The target was the bacterial GMP/IMP nucleotidase YrfG.

Target sequence: MVQYLSSERQKTMHKEIPLKEIKYVLLDLDGTLLDLYFDDYFWAHLVPEKYAEKHDISFGAAKDYLYSTYKSHEKTLNWCDIDFWSRELNLDIPALKEQIRHLIEVHPHVIEFLELMREQKKKIYLLTNAHGKTVKIKLRKTKIGKYFDDVLCSFDVGHPKEFVEFWEKAQKKLGFNKENSVFIDDTEDVLKSARDFGIKYLIFKSSANSKAEPKKADGFITIHDFRELM

Starting nanobody sequence: EVQLVESGGGLVQPGGSLRLSCAASGYFLDFYDKGWYRQAPGKGREFVAAITVGGSTEYADSVKGRFTISRDNSKNTVYLQMNSLRAEDTAVYYCAAKRVPPSGSRYWGQGTQVTVSS

The predicted pose of the binder on its target:
């Protein structure tokens, strides 16, 4: 009911984005559709806790080691590889994610937005750096998988979203075109990569982690809540 | 809740000094590298200095030798000591926290004004 009361903007997704020109809605998962607190808690608390227990070291020592190890894999496919992390840390990473599945939550008004895009017959694609095993857990918990026409993970593409090569291969596989696509992500570097590739409409989702202040990304259309696109 | 609160800005004469503070609070601070950026009127934000969780530091060329980033982990506070200030250092200074992978997310404080004028 309330979503139908935004009459002054009912023909546009955003004041600068005409809804009728959009055929393809390209969406990030973590931080954009789902609360990033799950991922932050997992890698910054749960994994260090279990690593400390398994290796009989202090929580502080585990955090120091993991910080170093995480940082050494920044912007590589190893970070996206859940099997790599299971081997590297000698922990069952998928099982640990299941232990905290209750922290997997959809951001406010995301489901309503997905329903609106489906009603408008837009193609909806999920583009994520998350590993397919993690995506499976999250979509089963949240039940939002039914809204996507396809899901593309960086590991399977062979490049993280921060690189133009990802976008070239994603376009070839999915068939979207640059002029009638909108891409929404909570990561500035990813949006810059999409802009360099030439995606016409780019939206920064600033409120990624429910436990943190909104982020900023100068030079992009910014939303805090998906109701701003309805 | 991850929050960054800057303080210590103000008006200072050329050649003077200021010390900025950034108090961090919230979850998982041990996985955030911290730094300072600044934004002059009509310009984009530019990098000033950073300090990793492990203590390594990095500086923009324009501030090397004049600015020093440091921290006090017991207070979850990062400092920027700014010496030999120049008119071109006039800007709003922002504390930033960058999550070590899996994301490149960067969080910002509200900013503190530094004005260098005679």
């Amino acid at each position: 009911m309330v979503q139908y009361l935004s009459s002054e903007r009912q023909k546009t997704m955003h004041k600068e984005i005409p809804l009728k020109e959009i055929k393809y809605v390209l969406l990030d998962l973590d931080g954009t559709l789902l609360d990033l607190y799950f991922d932050d808690y997992f890698w910054a608390h749960l994994v260090p806790e279990k690593y400390a227990e398994k290796h009989d070291i202090s929580f502080g020592a585990a955090k120091d080691y993991l910080y170093s190890t995480y940082k050494s894999h920044e912007k590589t496919l190893n970070w996206c590889d859940i099997d790599f992390w299971s081997r590297e840390l000698n922990l069952d990473i998928p099982a640990l994610k299941e232990q905290i599945r209750h922290l997997i939550e959809v951001h406010p008004h995301v489901i309503e937005f997905l329903e609106l895009m489906r009603e408008q017959k837009k193609k909806i694609y999920l583009l994520t750096n998350a590993h397919g095993k993690t995506v499976k857990i999250k979509l089963r918990k949240t039940k939002i998988g039914k809204y996507f026409d396809d899901v593309l993970c960086s590991f399977d593409v062979g490049h993280p979203k921060e690189f133009v090569e990802f976008w070239e291969k994603a376009q070839k596989k999915l068939g979207f075109n640059k002029e009638n696509s909108v891409f929404i992500d909570d990561t500035e570097d990813v949006l810059k990569s999409a802009r360099d590739f030439g995606i016409k409409y780019l939206i920064f989702k600033s409120s990624a982690n429910s436990k943190a202040e909104p982020k900023k990304a100068d030079g992009f259309i910014t939303i805090h809540d998906f109701r701003e696109l309805m | 809740e991850v929050q960054l609160v800057e303080s210590g800005g103000g008006l200072v004469q050329p050649g003077g000094s200021l010390r900025l503070s950034c108090a961090a609070s919230g979850y998982f601070l041990d996985f955030y590298d911290k730094g300072w950026y600044r934004q002059a009127p009509g310009k984009g934000r530019e990098f000033v200095a950073a300090i990793t969780v492990g203590g390594s530091t990095e500086y923009a060329d324009s501030v090397k030798g004049r600015f020093t980033i440091s921290r006090d982990n017991s207070k979850n506070t990062v400092y920027l000591q700014m010496n030999s200030l120049r008119a071109e250092d006039t800007a709003v200074y922002y504390c930033a926290a960058k999550r070590v992978p899996p994301s490149g997310s960067r969080y910002w404080g509200q900013g503190t004004q530094v004005t260098v004028s005679s």

Nothing was measured experimentally; all structures and binding effects were computational predictions.

Trial 1 made Phe28Val+Tyr107Arg in the starting nanobody, the initial baseline. Phe28, in CDR1, lay against the target's Tyr37, Asp40, Tyr41, Ala44 and His45, and Tyr107, in CDR3, against its Ala212 and Lys215. Next to the baseline, the variant was predicted to bind worse. It could not be placed reliably on the target, so its contacts were unknown. Losing either aromatic ring may have cost packing.

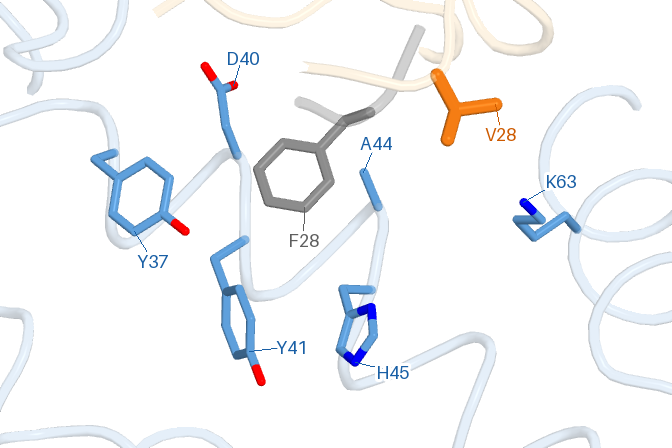
Phe28Val, overlaid on the earlier pose, with the old side chain gray, the new one orange and target residues, including Tyr37, Tyr41 and His45, blue. The close-ups each come from a single predicted structure, whose polar contacts are dashed; the discussion ignores those that don't recur across predictions.

Trial 2 was Lys34Met+Thr52Ser. Lys34, in CDR1, had no consistent contact, while Thr52, in CDR2, only grazed the target's Tyr67 and Lys71. The variant was modelled as a worse binder than the baseline. Its position was uncertain, and such marginal original contacts did not explain the loss.

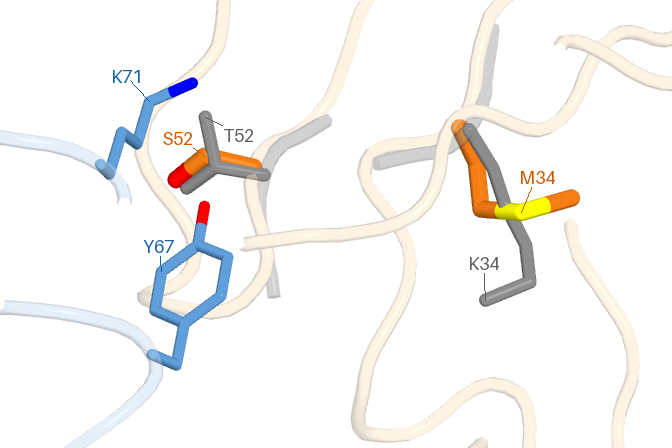
Lys34Met+Thr52Ser, overlaid on the earlier pose, with target Tyr67 and Lys71.

Trial 3, Arg99Leu, replaced a CDR3 arginine that formed a salt bridge with the target's Asp40. With this edit in place, the nanobody was expected to bind far better, and it became the baseline. Leu99 rested against Asp40, while the binder's Pro101 traded contact with target Trp79 for Tyr70. Perhaps the salt bridge had not repaid the cost of desolvating and immobilizing a long, charged side chain, and a compact hydrophobic one let the loop settle better.

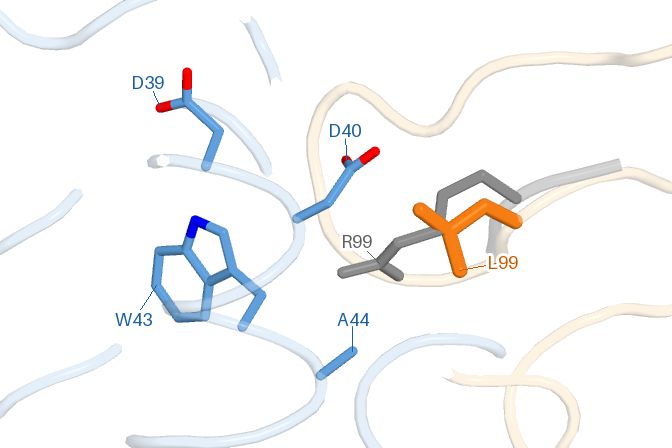
Arg99Leu with target Asp39, Asp40, Trp43 and Ala44.

Trial 4 introduced Phe31Val+Leu99Phe. Phe31, in CDR1, sat among the target's Ala44, Pro48, Lys63, Leu66, Tyr67 and Tyr70, and Leu99 touched its Asp40. The computed consequence was that binding worsened sharply. Val31 only brushed Ala44 and Lys63, whereas Phe99 kept Asp40 and added Ala44. The binder's Phe28 and Asp30 also lost some packing, although its framework gained backbone hydrogen bonds. I suspect valine left a largely hydrophobic pocket underfilled, but the edits were not tested separately.

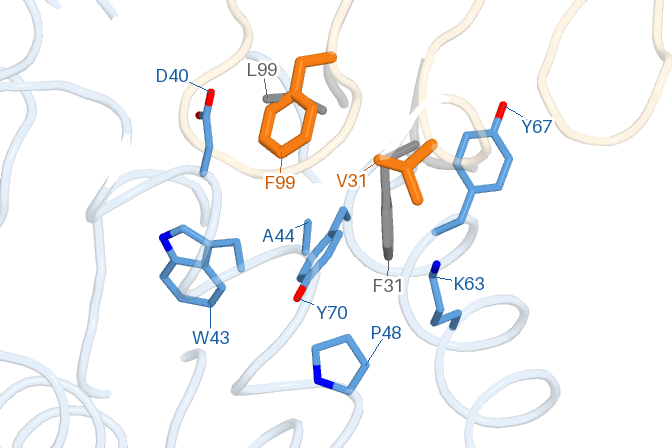
Phe31Val+Leu99Phe with target Asp40, Ala44, Pro48, Lys63, Tyr67 and Tyr70.

Trial 5, Phe31Arg, changed only the ring in that pocket between the target's helices. The predicted result was a large loss against the baseline. No dependable binding geometry emerged. A flexible, charged side chain probably made a poor substitute in a nonpolar recess, especially beside the target's positive Lys63.

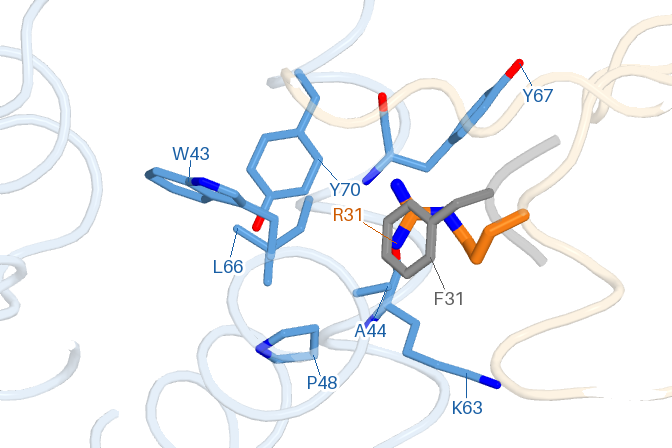
Phe31Arg with target Ala44, Pro48, Lys63, Leu66, Tyr67 and Tyr70.

Trial 6 was Val100Leu, at a CDR3 position nestled against the target's Tyr67, Tyr70 and Lys71. What this did was greatly reduce predicted binding relative to the baseline. Leu100 kept Tyr67 and Lys71 but lost Tyr70, and the neighbouring Pro101 regained target Trp79. Both side chains are hydrophobic, so shape was the likely issue: the short, beta-branched valine seemed to fit this helix face more closely.

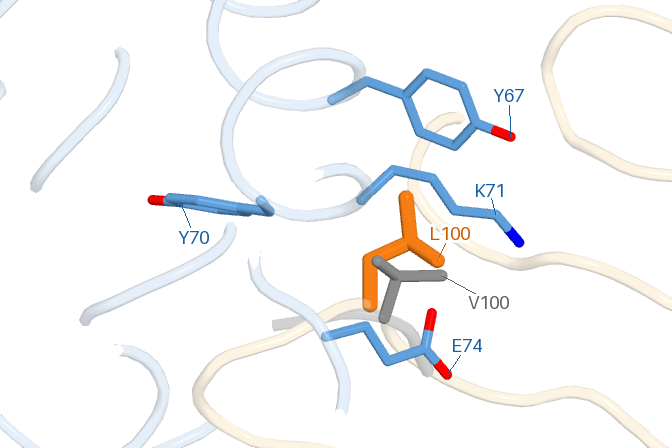
Val100Leu with target Tyr67, Tyr70, Lys71 and Glu74.

Trial 7, Phe28Tyr, added a hydroxyl to the CDR1 ring lying along the target's helical stretch from Tyr37 to His45. Compared with the baseline, the variant was predicted to bind far worse. Tyr28 retained Asp40, Tyr41, Ala44 and His45 but lost Tyr37, and the binder's Tyr27 came away from target Lys211. The hydroxyl needs both room and a hydrogen-bond partner, and accommodating it may have displaced this part of the loop.

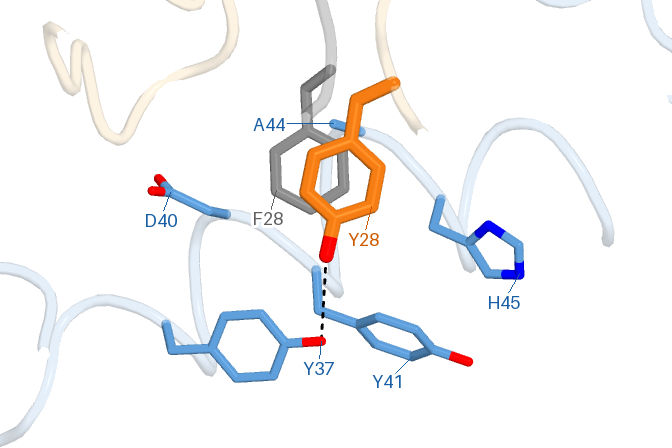
Phe28Tyr with target Tyr37, Asp40, Tyr41, Ala44 and His45.

Trial 8 made Gly104Leu+Tyr107Asp in CDR3. Gly104 just reached the target's Trp79, and Tyr107 leaned on its Ala212 and Lys215. This was computed to be a far worse binder than the baseline, with no trustworthy placement. Leucine could have restricted a backbone that relied on glycine's flexibility, or aspartate could have failed to replace the ring's broad surface.

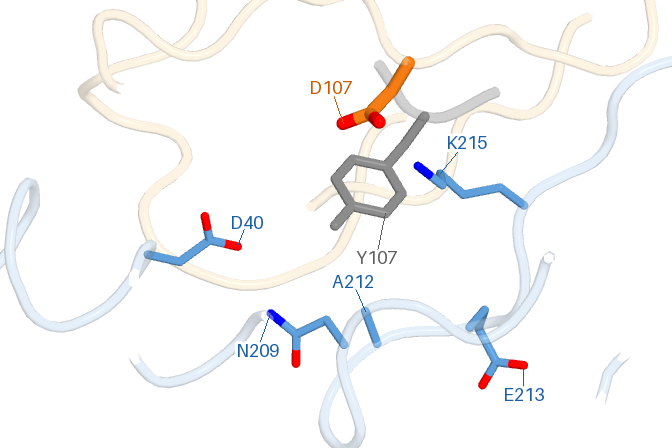
Tyr107Asp with target Asp40, Ala212, Glu213 and Lys215.

Trial 9 was Asp30Asn+Thr52Tyr. Asp30, in CDR1, lay against the target's Lys63 and formed a salt bridge with it, while Thr52 skimmed its Tyr67. With both edits in place, binding was expected to be much weaker than the baseline's. The complex was too uncertain to read contacts from. Asparagine lacks the charge for that salt bridge, and tyrosine may have crowded the interface edge; either could have contributed.

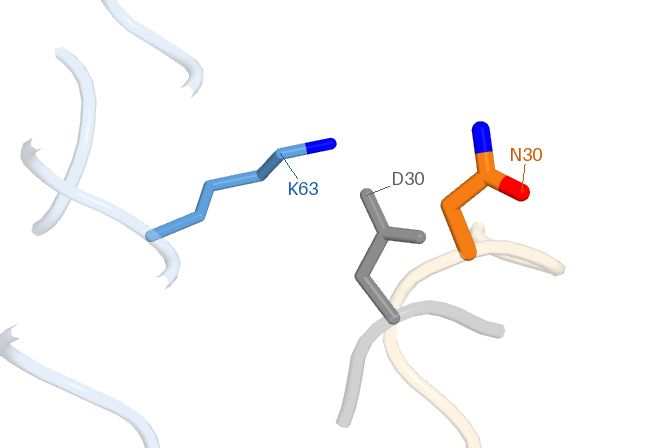
Asp30Asn with target Lys63.

Trial 10 introduced Tyr27Phe+Gly104Ala. Tyr27, in CDR1, rested on the target's Lys211, and Gly104 was at the fringe of its Trp79. As a consequence, predicted binding fell below the baseline. Ala104 now made proper contact with Trp79, but Phe27 had no persistent partner, and the binder's Glu1 lost target Ala212. The added methyl contact may not have offset a looser hold on the target's C-terminal loop.

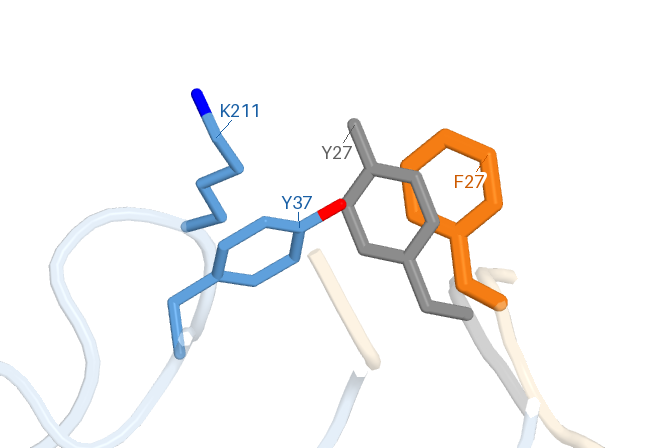
Tyr27Phe with target Tyr37 and Lys211.

Trial 11, Tyr107Ser, changed only the CDR3 residue lying on the target's Ala212 and Lys215. The prediction was a large loss relative to the baseline. Ser107 made no lasting contact, and the salt bridge from the binder's Lys98 to target Glu74 disappeared as well. Serine was probably too short to reach the target loop, and the ring may also have helped position the rest of CDR3.

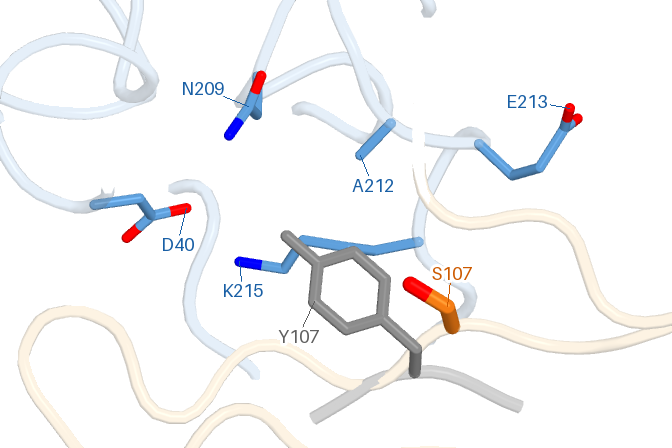
Tyr107Ser with target Asn209, Ala212, Glu213 and Lys215.

Trial 12 was Phe31Ile+Val53Asn. Phe31 occupied the pocket between the helices, while Val53, in CDR2, touched the target's Tyr67 and hydrogen-bonded to it through the backbone. Together the edits cut modelled binding far below the baseline. No reliable arrangement was found. Isoleucine is hydrophobic but lacks a flat ring, and asparagine is more polar than valine, so both could have weakened packing around Tyr67.

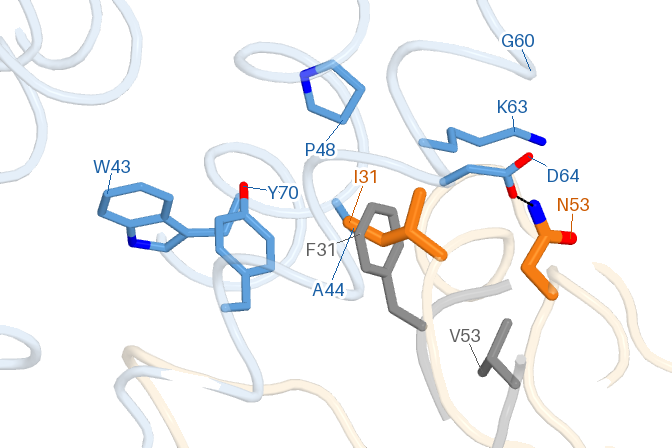
Phe31Ile+Val53Asn with target Ala44, Pro48, Lys63, Asp64 and Tyr70.

Trial 13, Phe31Met+Val100Leu, altered residues that both touched the target's Tyr67 and Tyr70. Beside the baseline, the variant was predicted to bind far worse. Met31 kept Ala44, Lys63 and Tyr70 but lost Pro48, Leu66 and Tyr67, and Leu100 again missed Tyr70. Methionine seemed to fill the pocket only partly. However, Val100Leu alone had already produced a large predicted loss, so methionine's share was unclear.

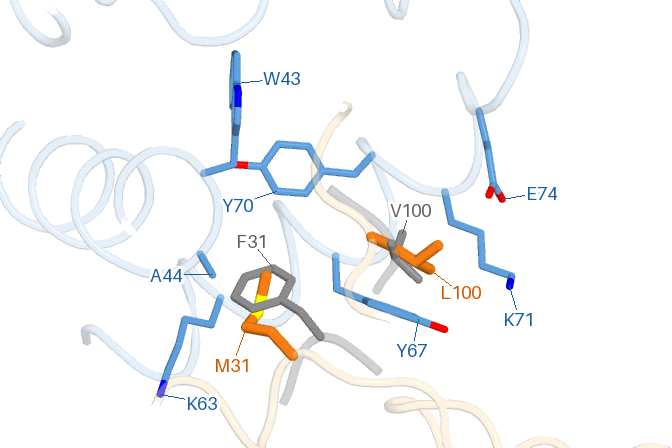
Phe31Met+Val100Leu with target Ala44, Lys63, Tyr67, Tyr70 and Lys71.

Trial 14 made Phe28Arg+Val100Ala. Phe28 covered the target patch around Tyr37 and Tyr41, and Val100 met its Tyr67, Tyr70 and Lys71. The variant was modelled as a much poorer binder than the baseline. The nanobody shifted, leaving Arg28 against target Phe59 and Ala100 scarcely reaching Tyr67. Its Tyr27 took up contacts with Tyr37, Tyr41 and His45, while its Glu1 lost contacts with the C-terminal loop. Removing hydrophobic anchors from both CDRs probably destabilized the original orientation.

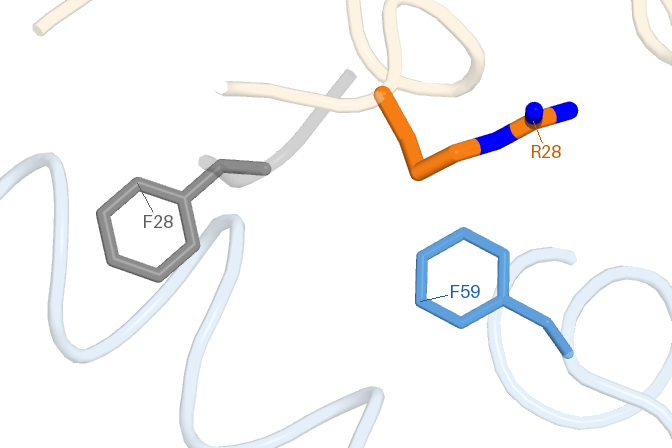
Phe28Arg with target Phe59, the earlier binder overlaid on the variant's pose.

Trial 15 was Val53Met+Tyr107Glu, replacing the valine against the target's Tyr67 and the ring against its Ala212 and Lys215. Carrying these edits, the nanobody was expected to bind far worse than the baseline. Its placement remained unresolved. Glutamate might in principle pair with Lys215, but it removed the ring and may have been repelled by target Glu213. Methionine may also have been too long for its site.

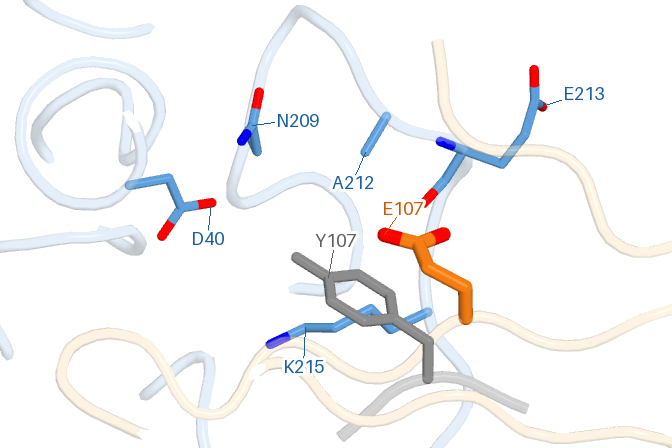
Tyr107Glu with target Asp40, Ala212, Glu213 and Lys215.

Trial 16 made Pro101Thr+Arg106Glu in CDR3. In the baseline, Pro101 lay against the target's Trp43, Ala44 and Tyr70, and Arg106 only grazed its Lys215. The computed consequence was that binding improved greatly, and both edits were kept. Thr101 retained Trp43 and Tyr70, Glu106 still only grazed Lys215, and the binder's Ser103 gained contact with target Asp39. Replacing proline may have let the loop relax against the target, and reversing the charge may have eased repulsion near Lys215. Neither edit was tested alone, so neither could claim the gain.

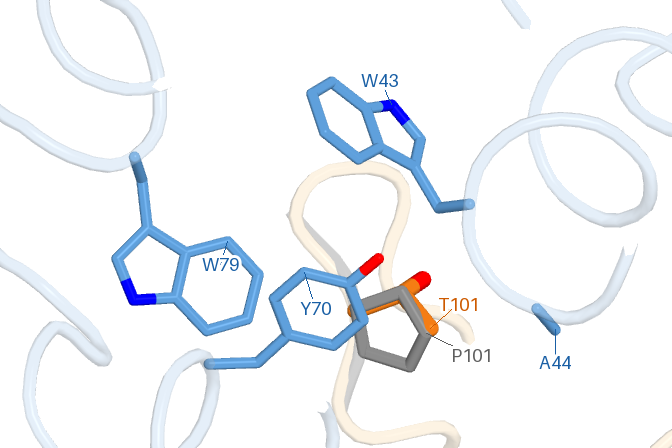
Pro101Thr with target Trp43, Ala44, Tyr70 and Trp79.

The best design overall carried Arg99Leu+Pro101Thr+Arg106Glu. It was predicted to bind far better than the starting nanobody, with a confidently modelled interface.

Final sequence: EVQLVESGGGLVQPGGSLRLSCAASGYFLDFYDKGWYRQAPGKGREFVAAITVGGSTEYADSVKGRFTISRDNSKNTVYLQMNSLRAEDTAVYYCAAKLVTPSGSEYWGQGTQVTVSS

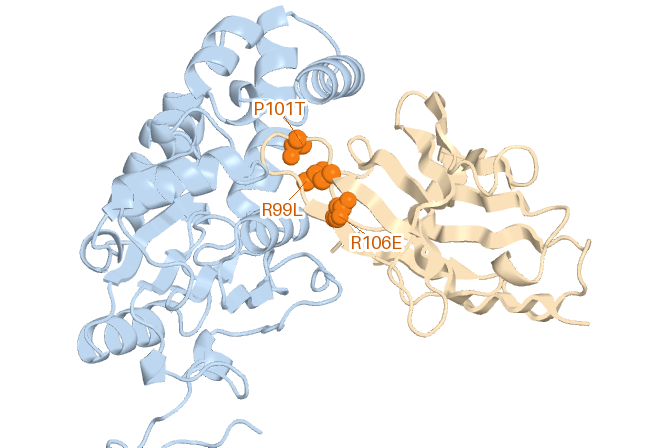
The whole final complex, with the target pale blue, the binder pale orange and side chains that differ from the start as orange spheres.

For this target, the predictions favored closely fitted aromatic and hydrophobic side chains at the binder's main contacts. Single edits supported Phe28 on the target's Tyr37 and Tyr41 patch, Phe31 in the pocket lined by Pro48, Leu66, Tyr67 and Tyr70, a small branched Val100 against Tyr67 and Tyr70, and Tyr107 on the C-terminal loop. Around them, the best model kept Val53 on target Tyr67 and salt bridges from the binder's Asp30, Asp33 and Lys98 to the target's Lys63, Lys71 and Glu74, respectively, although none of these was tested in isolation.

The predicted gains came from CDR3, where leucine was preferred to arginine at position 99, even beside the target's acidic Asp40, and Thr101 and Glu106 were favored as a pair. The predictions argued against replacing the anchoring rings with small or charged residues, and against assuming that a conservative edit is safe: an extra hydroxyl at position 28 or an extra carbon at position 100 was enough for a large computed loss.